# Mutating a minibinder against the RelE toxin

The binder covers a surface of RelE, the toxin of a bacterial addiction module, built around a helix and its neighboring strands and loops. Hydrophobic side chains lie there among charged and polar ones.

Target sequence: MMSEKRFRLIYDTEFIAQLKAIERKHHALIRNVIETQLSYEPDTETRNRKLLNPPTAFGARWELRFGNKNQFRIFYSTYPETAEVRILAIGVKHRERLYIGGKEVKI

Starting binder, 87 residues: MIVYIRIVKGDDGLVEGVSAFVDGEPEEPFYLGYNEKAYELPLKKAIKLLKKVLKQVKKQLKKGEKGFYKPIRNFIKRQIKELEKLQ

Here is the predicted structure of the unmutated complex.
Amino acid sequence: MMSEKRFRLIYDTEFIAQLKAIERKHHALIRNVIETQLSYEPDTETRNRKLLNPPTAFGARWELRFGNKNQFRIFYSTYPETAEVRILAIGVKHRERLYIGGKEVKI
Amino acid sequence: MIVYIRIVKGDDGLVEGVSAFVDGEPEEPFYLGYNEKAYELPLKKAIKLLKKVLKQVKKQLKKGEKGFYKPIRNFIKRQIKELEKLQ
């Protein structure tokens, strides 16, 4: 069934700030992937979307991986009751290490 | 009526994101570069472009990561359906 509930995408201010650590040439991709992947059925596990257990320290329950060699990670949570997705953070994987806002983190 | 279409491709030339909207740009004030590969087309031509992109994404779905490309295919189908209602 294709006619499904569309989720509103809410971008956290931390996410926007974290984009500054990512080259602008990737920003159009990041925005469009989020829109196409998360506007519908954002809480369905796929090879590229995984439930996080436990959630991250900043409250993300989901991870979306994309980009060249799966270098990008979008951390988000879903709220089906209000049809909302909260986009909480973006990370970049470099040499097996994850960076958010230019700082290495452990998830 | 003018339809604003954004198409984003990866380094390998594969379609990785698509958006379409009619009544102007979304209220998204941050700089995400969404003007890259931007189109401003009359409704009929916009539908024709999206159908071409749909064909490409269907090929990508057959050969690629199904979890990634299936939502893109479905998104484009939904955009076409919505635009066809405006004809």

Every structure and binding outcome here is computed rather than measured. Each candidate is made from the working design, the best so far, and compared with it.

1. E65N changes a binder loop glutamate that forms a salt bridge with target R47. Predicted affinity is higher, and the mutation is kept. The asparagine only grazes target N48, but binder P29, L32 and N35 gain contacts with target Y11, A28 and the K25 backbone, respectively. The benefit may come from this resettling elsewhere.

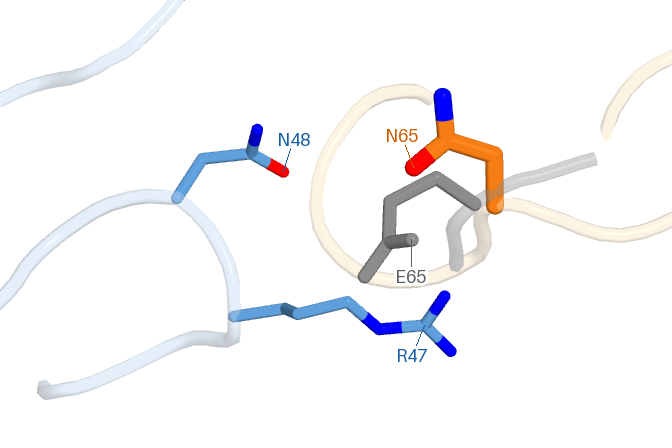
E65N near target R47 and N48, with the old side chain gray, the new one orange and target residues blue. Throughout, dashed lines are the polar contacts of just the one model drawn; only those that persist from model to model count as bonds in the text.

2. E16Q neutralizes a strand residue resting against target L29. The candidate outperforms in silico and becomes the working design. Glutamine keeps that contact, and binder S19 gains a hydrogen bond to target R31. A neutral amide is probably easier to accommodate beside leucine than a carboxylate.

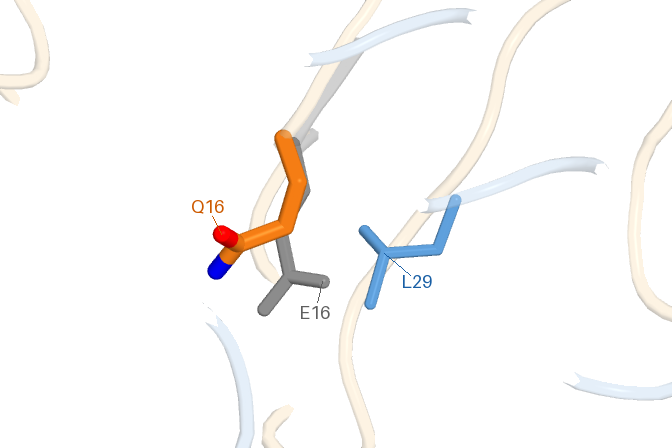
E16Q with target L29.

3. V18I/F68Y/R78K alters a valine skimming target N32 and T36, a phenylalanine against target V33, Q37 and N48, and an arginine contacting target M2, Y40 and the S3 backbone. The calculation strongly disfavors it. Isoleucine changes little, tyrosine makes only glancing contacts, and lysine trades target M2 and S3 for a salt bridge with E4. Loosening at either helical position, 68 or 78, could be responsible.

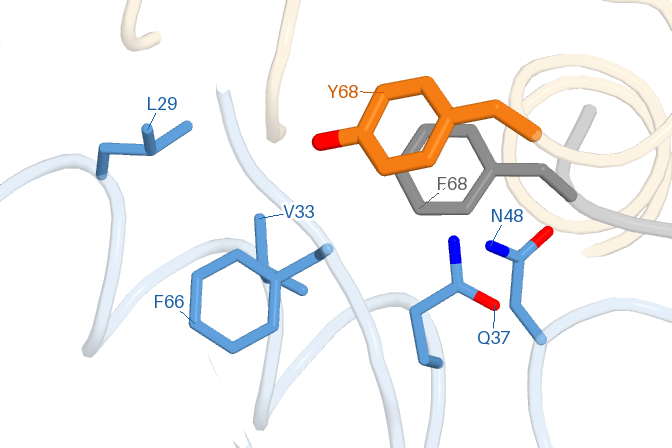
F68Y with target L29, V33, Q37, N48 and F66.

4. G17L/S19Y/F75E replaces a glycine close to target N32 and T36, a serine hydrogen-bonded to target R31 and N32, and a phenylalanine lying on target E35, T36 and Y40. By the model, it is far less likely to bind. No reliable placement emerges, so crowding along the strand and repulsion from target E35 are only guesses.

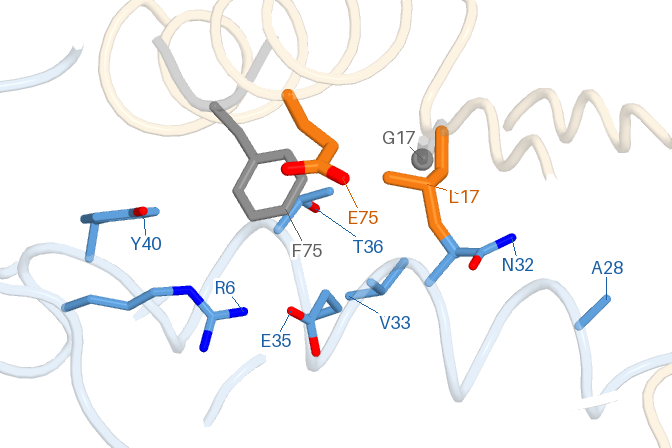
F75E and G17L, with target residues including N32, E35, T36 and Y40.

5. Y34E swaps out a loop tyrosine lying against target R24 and K25. Predicted affinity is much lower. Despite its complementary charge, glutamate merely brushes K25. These basic residues seem to offer a packing surface, through their long aliphatic stems, that a ring uses better.

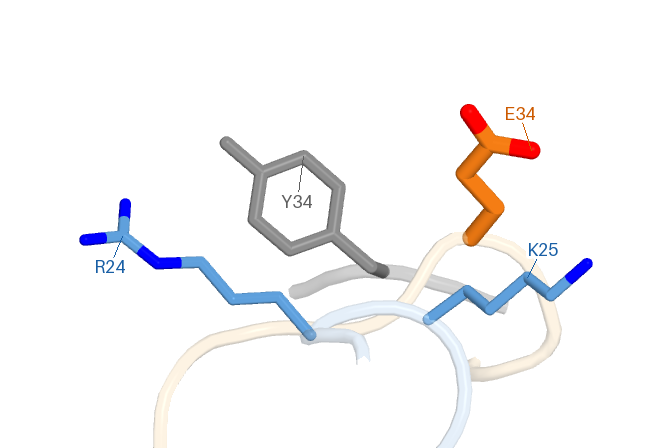
Y34E with target R24 and K25.

6. F68T changes the helix residue that covers target V33, Q37 and N48 and bonds to Q37 through its backbone. This is a far poorer predicted binder. Threonine holds no lasting contact, and binder V8 and Q16 come away from target L29. The small, branched side chain probably cannot span the gap that phenylalanine fills.

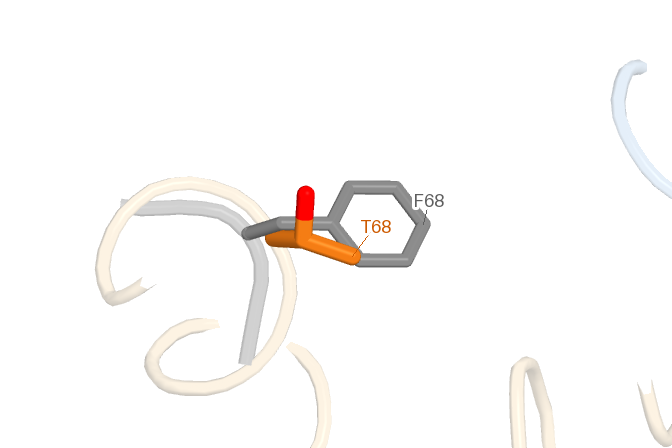
F68T, with the earlier binder laid onto the new pose.

7. V18W/P26D/F30Q changes light contacts with target N32 and T36 (V18) and R31 (P26), plus a loop phenylalanine nestled among target Y11, F15, L19, H27, I30 and R31. It underperforms badly in silico. Tryptophan adds no packing, and neither new loop residue engages the target. Vacating that largely hydrophobic pocket is a plausible cause, though not isolated here.

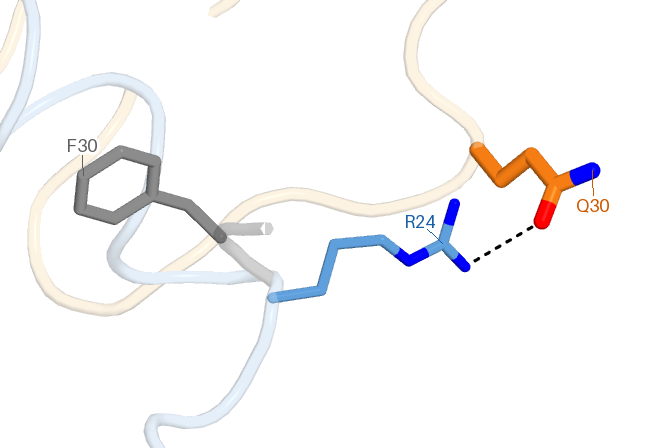
F30Q near target R24, with the earlier binder laid onto the new pose.

8. E28M/F30V/N35Y replaces the salt-bridge partner of target R31, the pocket phenylalanine, and the asparagine bonded to the target K25 backbone. The calculation disfavors it heavily. Methionine still lies against R31 but cannot pair with its charge, while valine and tyrosine find no stable partners. All three losses may contribute.

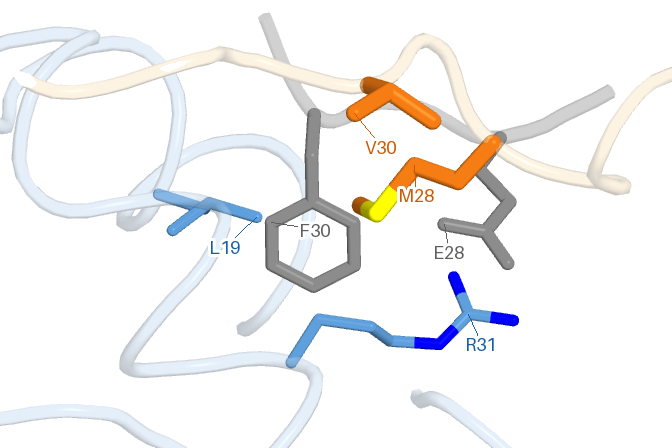
F30V and E28M near target L19 and R31, with the earlier binder superposed.

9. Q16Y/G17A/E36D alters residues that respectively touch target L29, skim N32 and T36, and rest on A28. Predicted affinity is far lower. Tyrosine stays on L29 and alanine meets target N32 and V33, but aspartate hardly reaches A28, and binder S19 and E28 lose contacts with target R31. Added bulk on the strand may displace its neighbors.

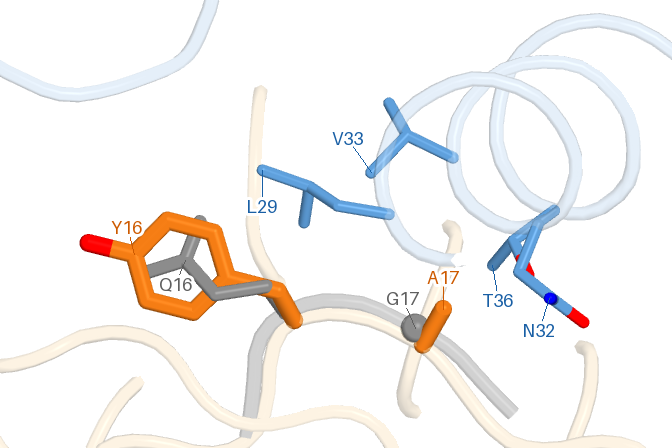
Q16Y and G17A with target L29, N32, V33 and T36.

10. N35W puts an indole where asparagine hydrogen-bonds to the target K25 backbone. The result is a poorer predicted binder. Tryptophan just grazes target A28, and binder P29 leaves target L19. The site appears to suit a short polar group that can meet the main chain.

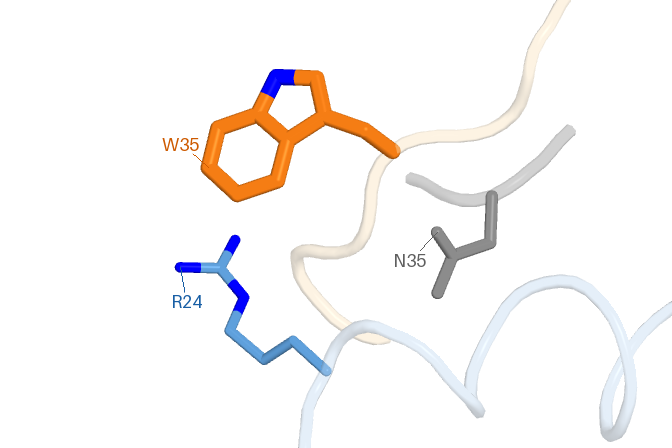
N35W near target R24, with the earlier binder superposed.

11. P26E replaces a loop proline lightly touching target R31. The model makes this candidate much less likely to bind. Glutamate ends up near target E35, and binder P29 loses target I16 and L19. Charge repulsion and the loss of proline's rigidity could both unsettle the loop.

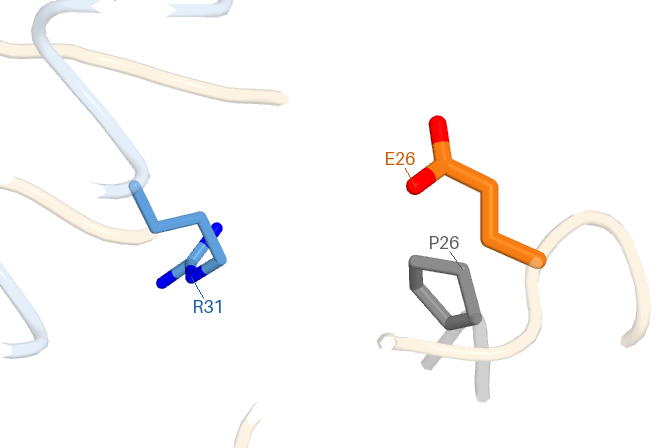
P26E with target R31.

12. F30V, now alone, shrinks the side chain surrounded by target Y11, F15, L19, H27, I30 and R31. It underperforms in silico. Valine makes no persistent contact, and target R31 exchanges binder S19 and E28 for E36. Hydrophobicity alone seems insufficient without the ring's reach and shape.

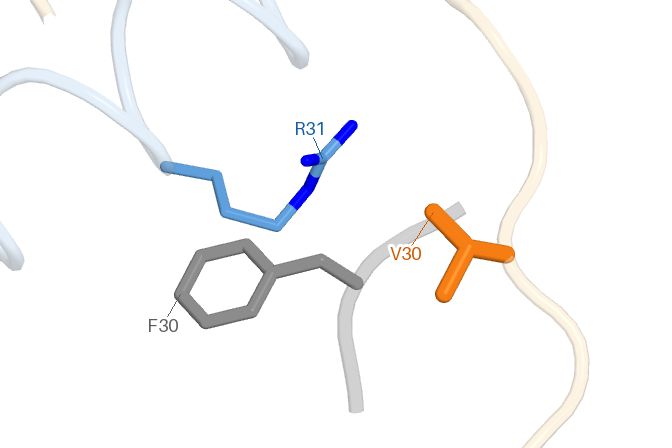
F30V near target R31, with the earlier binder superposed.

13. V8G/D11E/S19N changes a valine against target A28, L29 and N32, an aspartate just reaching target N68, and the serine bonded to target R31 and N32. The calculation favors it, and all three mutations enter the working design. Glycine gives up most of the packing, E11 lies against N68 and hydrogen-bonds to it, and N19 bonds to target E35. Binder E25 takes over the R31 salt bridge from E28, and the backbone of binder R6 bonds to target N32. Longer polar side chains and a closer strand approach may both help, but their shares are unresolved.

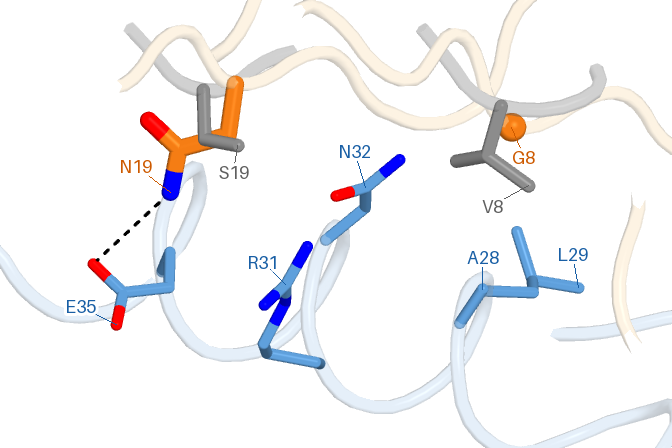
V8G and S19N with target A28, L29, R31, N32 and E35.

14. G17A adds a methyl group where the strand passes target N32 and T36. Predicted affinity is sharply lower. Alanine contacts target N32 and V33, but the backbone bond from binder R6 to N32 disappears, as does the packing of binder E11 on target N68. The methyl probably acts as a wedge.

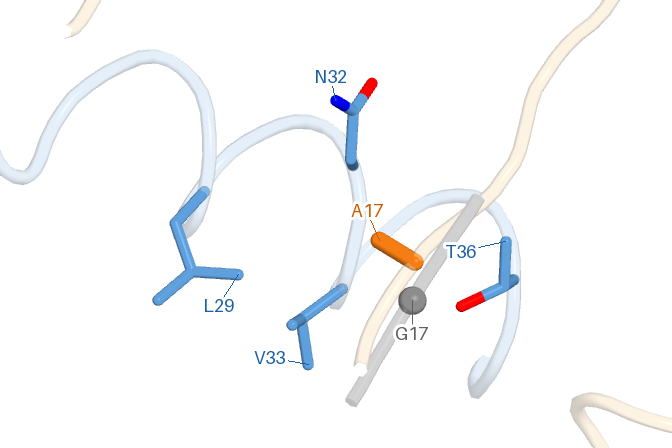
G17A with target L29, N32, V33 and T36.

15. F30D/Y34E/G67S replaces the pocket phenylalanine, the tyrosine on target R24, and a helix glycine near target Q37, T46 and R49. It is a much poorer predicted binder. None of the new residues keeps a contact, the binder shifts, and its E11 leaves target N68. Exchanging two packed rings for carboxylates is the likeliest explanation.

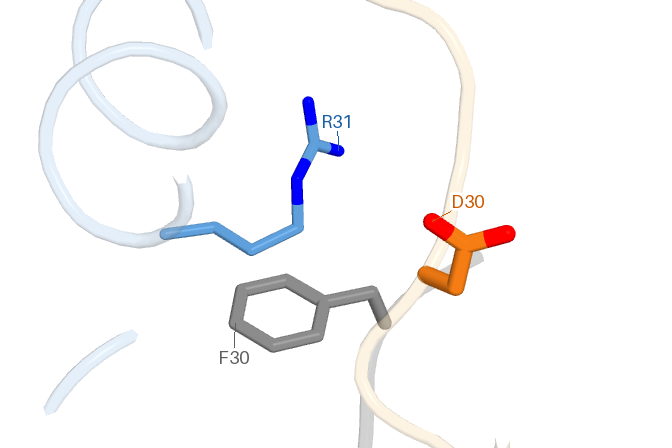
F30D near target R31, with the earlier binder superposed.

16. G17A/F30D/G67S revisits the glycine by target N32, the pocket phenylalanine and the glycine by target Q37. In silico, it underperforms by a wide margin. The pose moves, with alanine against target N32 and V33, serine bonded to target N48, and aspartate disengaged. The new bond apparently cannot offset an empty pocket and a crowded strand.

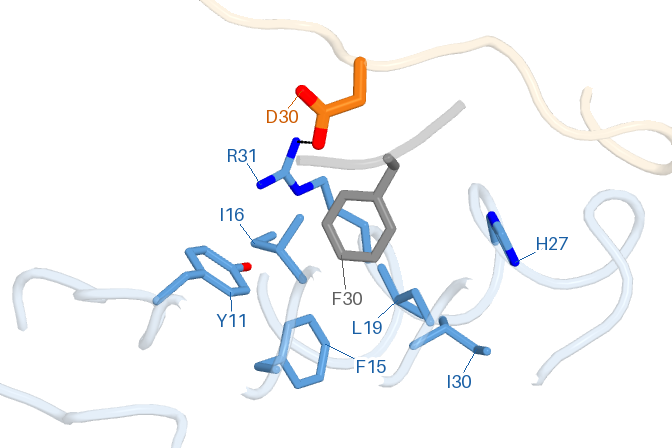
F30D with target Y11, F15, I16, L19, H27, I30 and R31.

17. F30Y/G67H/F68N changes the pocket ring, the glycine near target Q37, and the phenylalanine now against target Q37, N48 and F66. Binding is far less likely, by the model. The predicted pose is too uncertain for contacts to explain this, and the effect of tyrosine alone remains unknown.

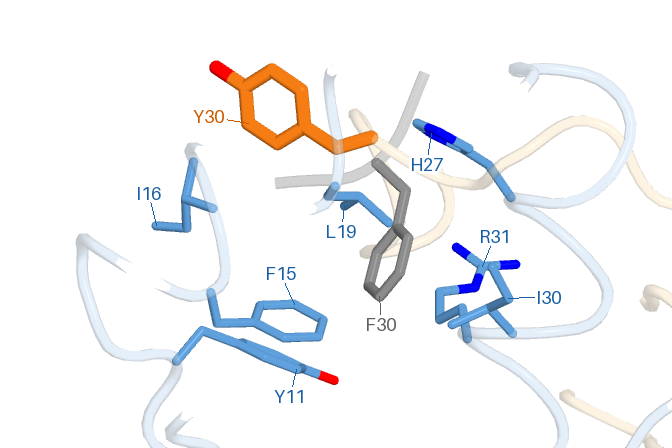
F30Y laid onto the earlier pose, with target residues including Y11, F15, L19 and I30.

18. N35Q lengthens an asparagine that now bonds to the target backbone at R24 and A28 and rests against K25 and A28. It is strongly disfavored by the calculation. Glutamine keeps none of this, and binder P26 and L32 lose contacts with target R31 and H27, respectively. Since the amide is retained, side-chain length probably matters.

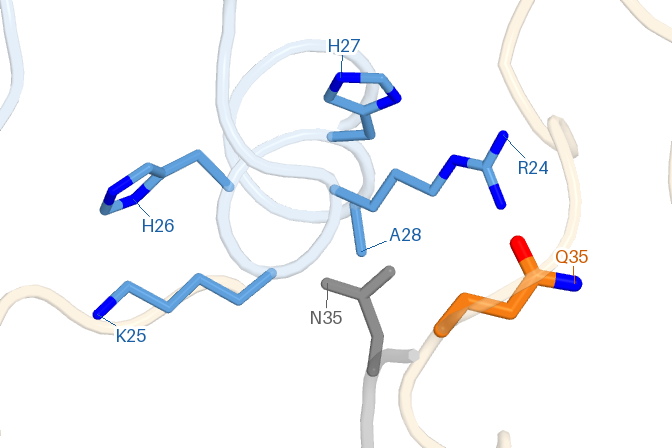
N35Q with target R24, K25, H26, H27 and A28.

19. E36L replaces a loop glutamate that by now has no regular target partner. Predicted affinity is much lower. Leucine brushes target A28, while neighboring binder N35 loses both its bonds to the target backbone and its packing on K25. Glutamate may therefore help indirectly, by supporting the loop's conformation.

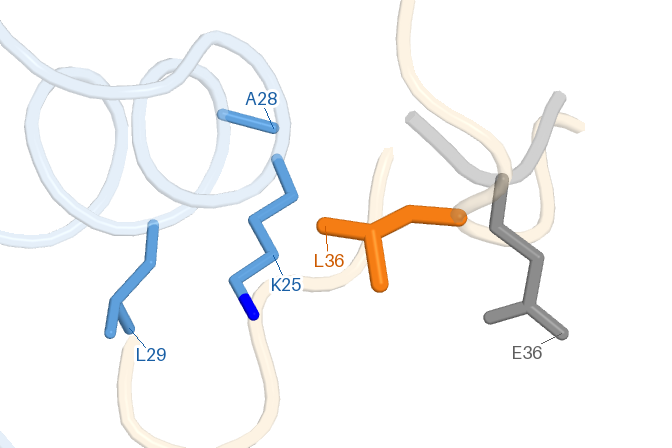
E36L with target K25, A28 and L29.

The best design overall is candidate 13, carrying V8G/D11E/E16Q/S19N/E65N. It is a far better predicted binder than the starting design, and its interface is modelled with confidence.

Final sequence: MIVYIRIGKGEDGLVQGVNAFVDGEPEEPFYLGYNEKAYELPLKKAIKLLKKVLKQVKKQLKKGNKGFYKPIRNFIKRQIKELEKLQ

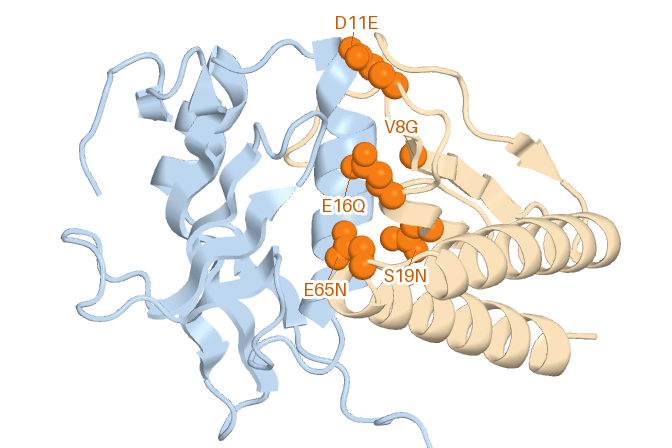
The final complex, with the target pale blue, the binder pale orange and side chains that differ from the start as orange spheres.

The predictions favor a binder with phenylalanine at two anchors: position 30, in the pocket around target Y11, F15, L19 and I30, and position 68, against target Q37, N48 and F66. In the binder loop they prefer proline at 26, an aromatic ring at 34 on target R24, asparagine at 35 to meet the target backbone, and glutamate beside it at 36. Binder F75 and R78 also cover target Y40, though neither is tested alone.

Along the strands and their connecting turn, the favored pattern is glycine at 17, neutral glutamine at 16, and G8, E11 and N19 as a set. Asparagine is preferred at 65, even at the cost of a salt bridge. The calculations argue against shrinking the anchors, crowding the strand beside target N32, placing an acid near target E35, or enlarging binder N35.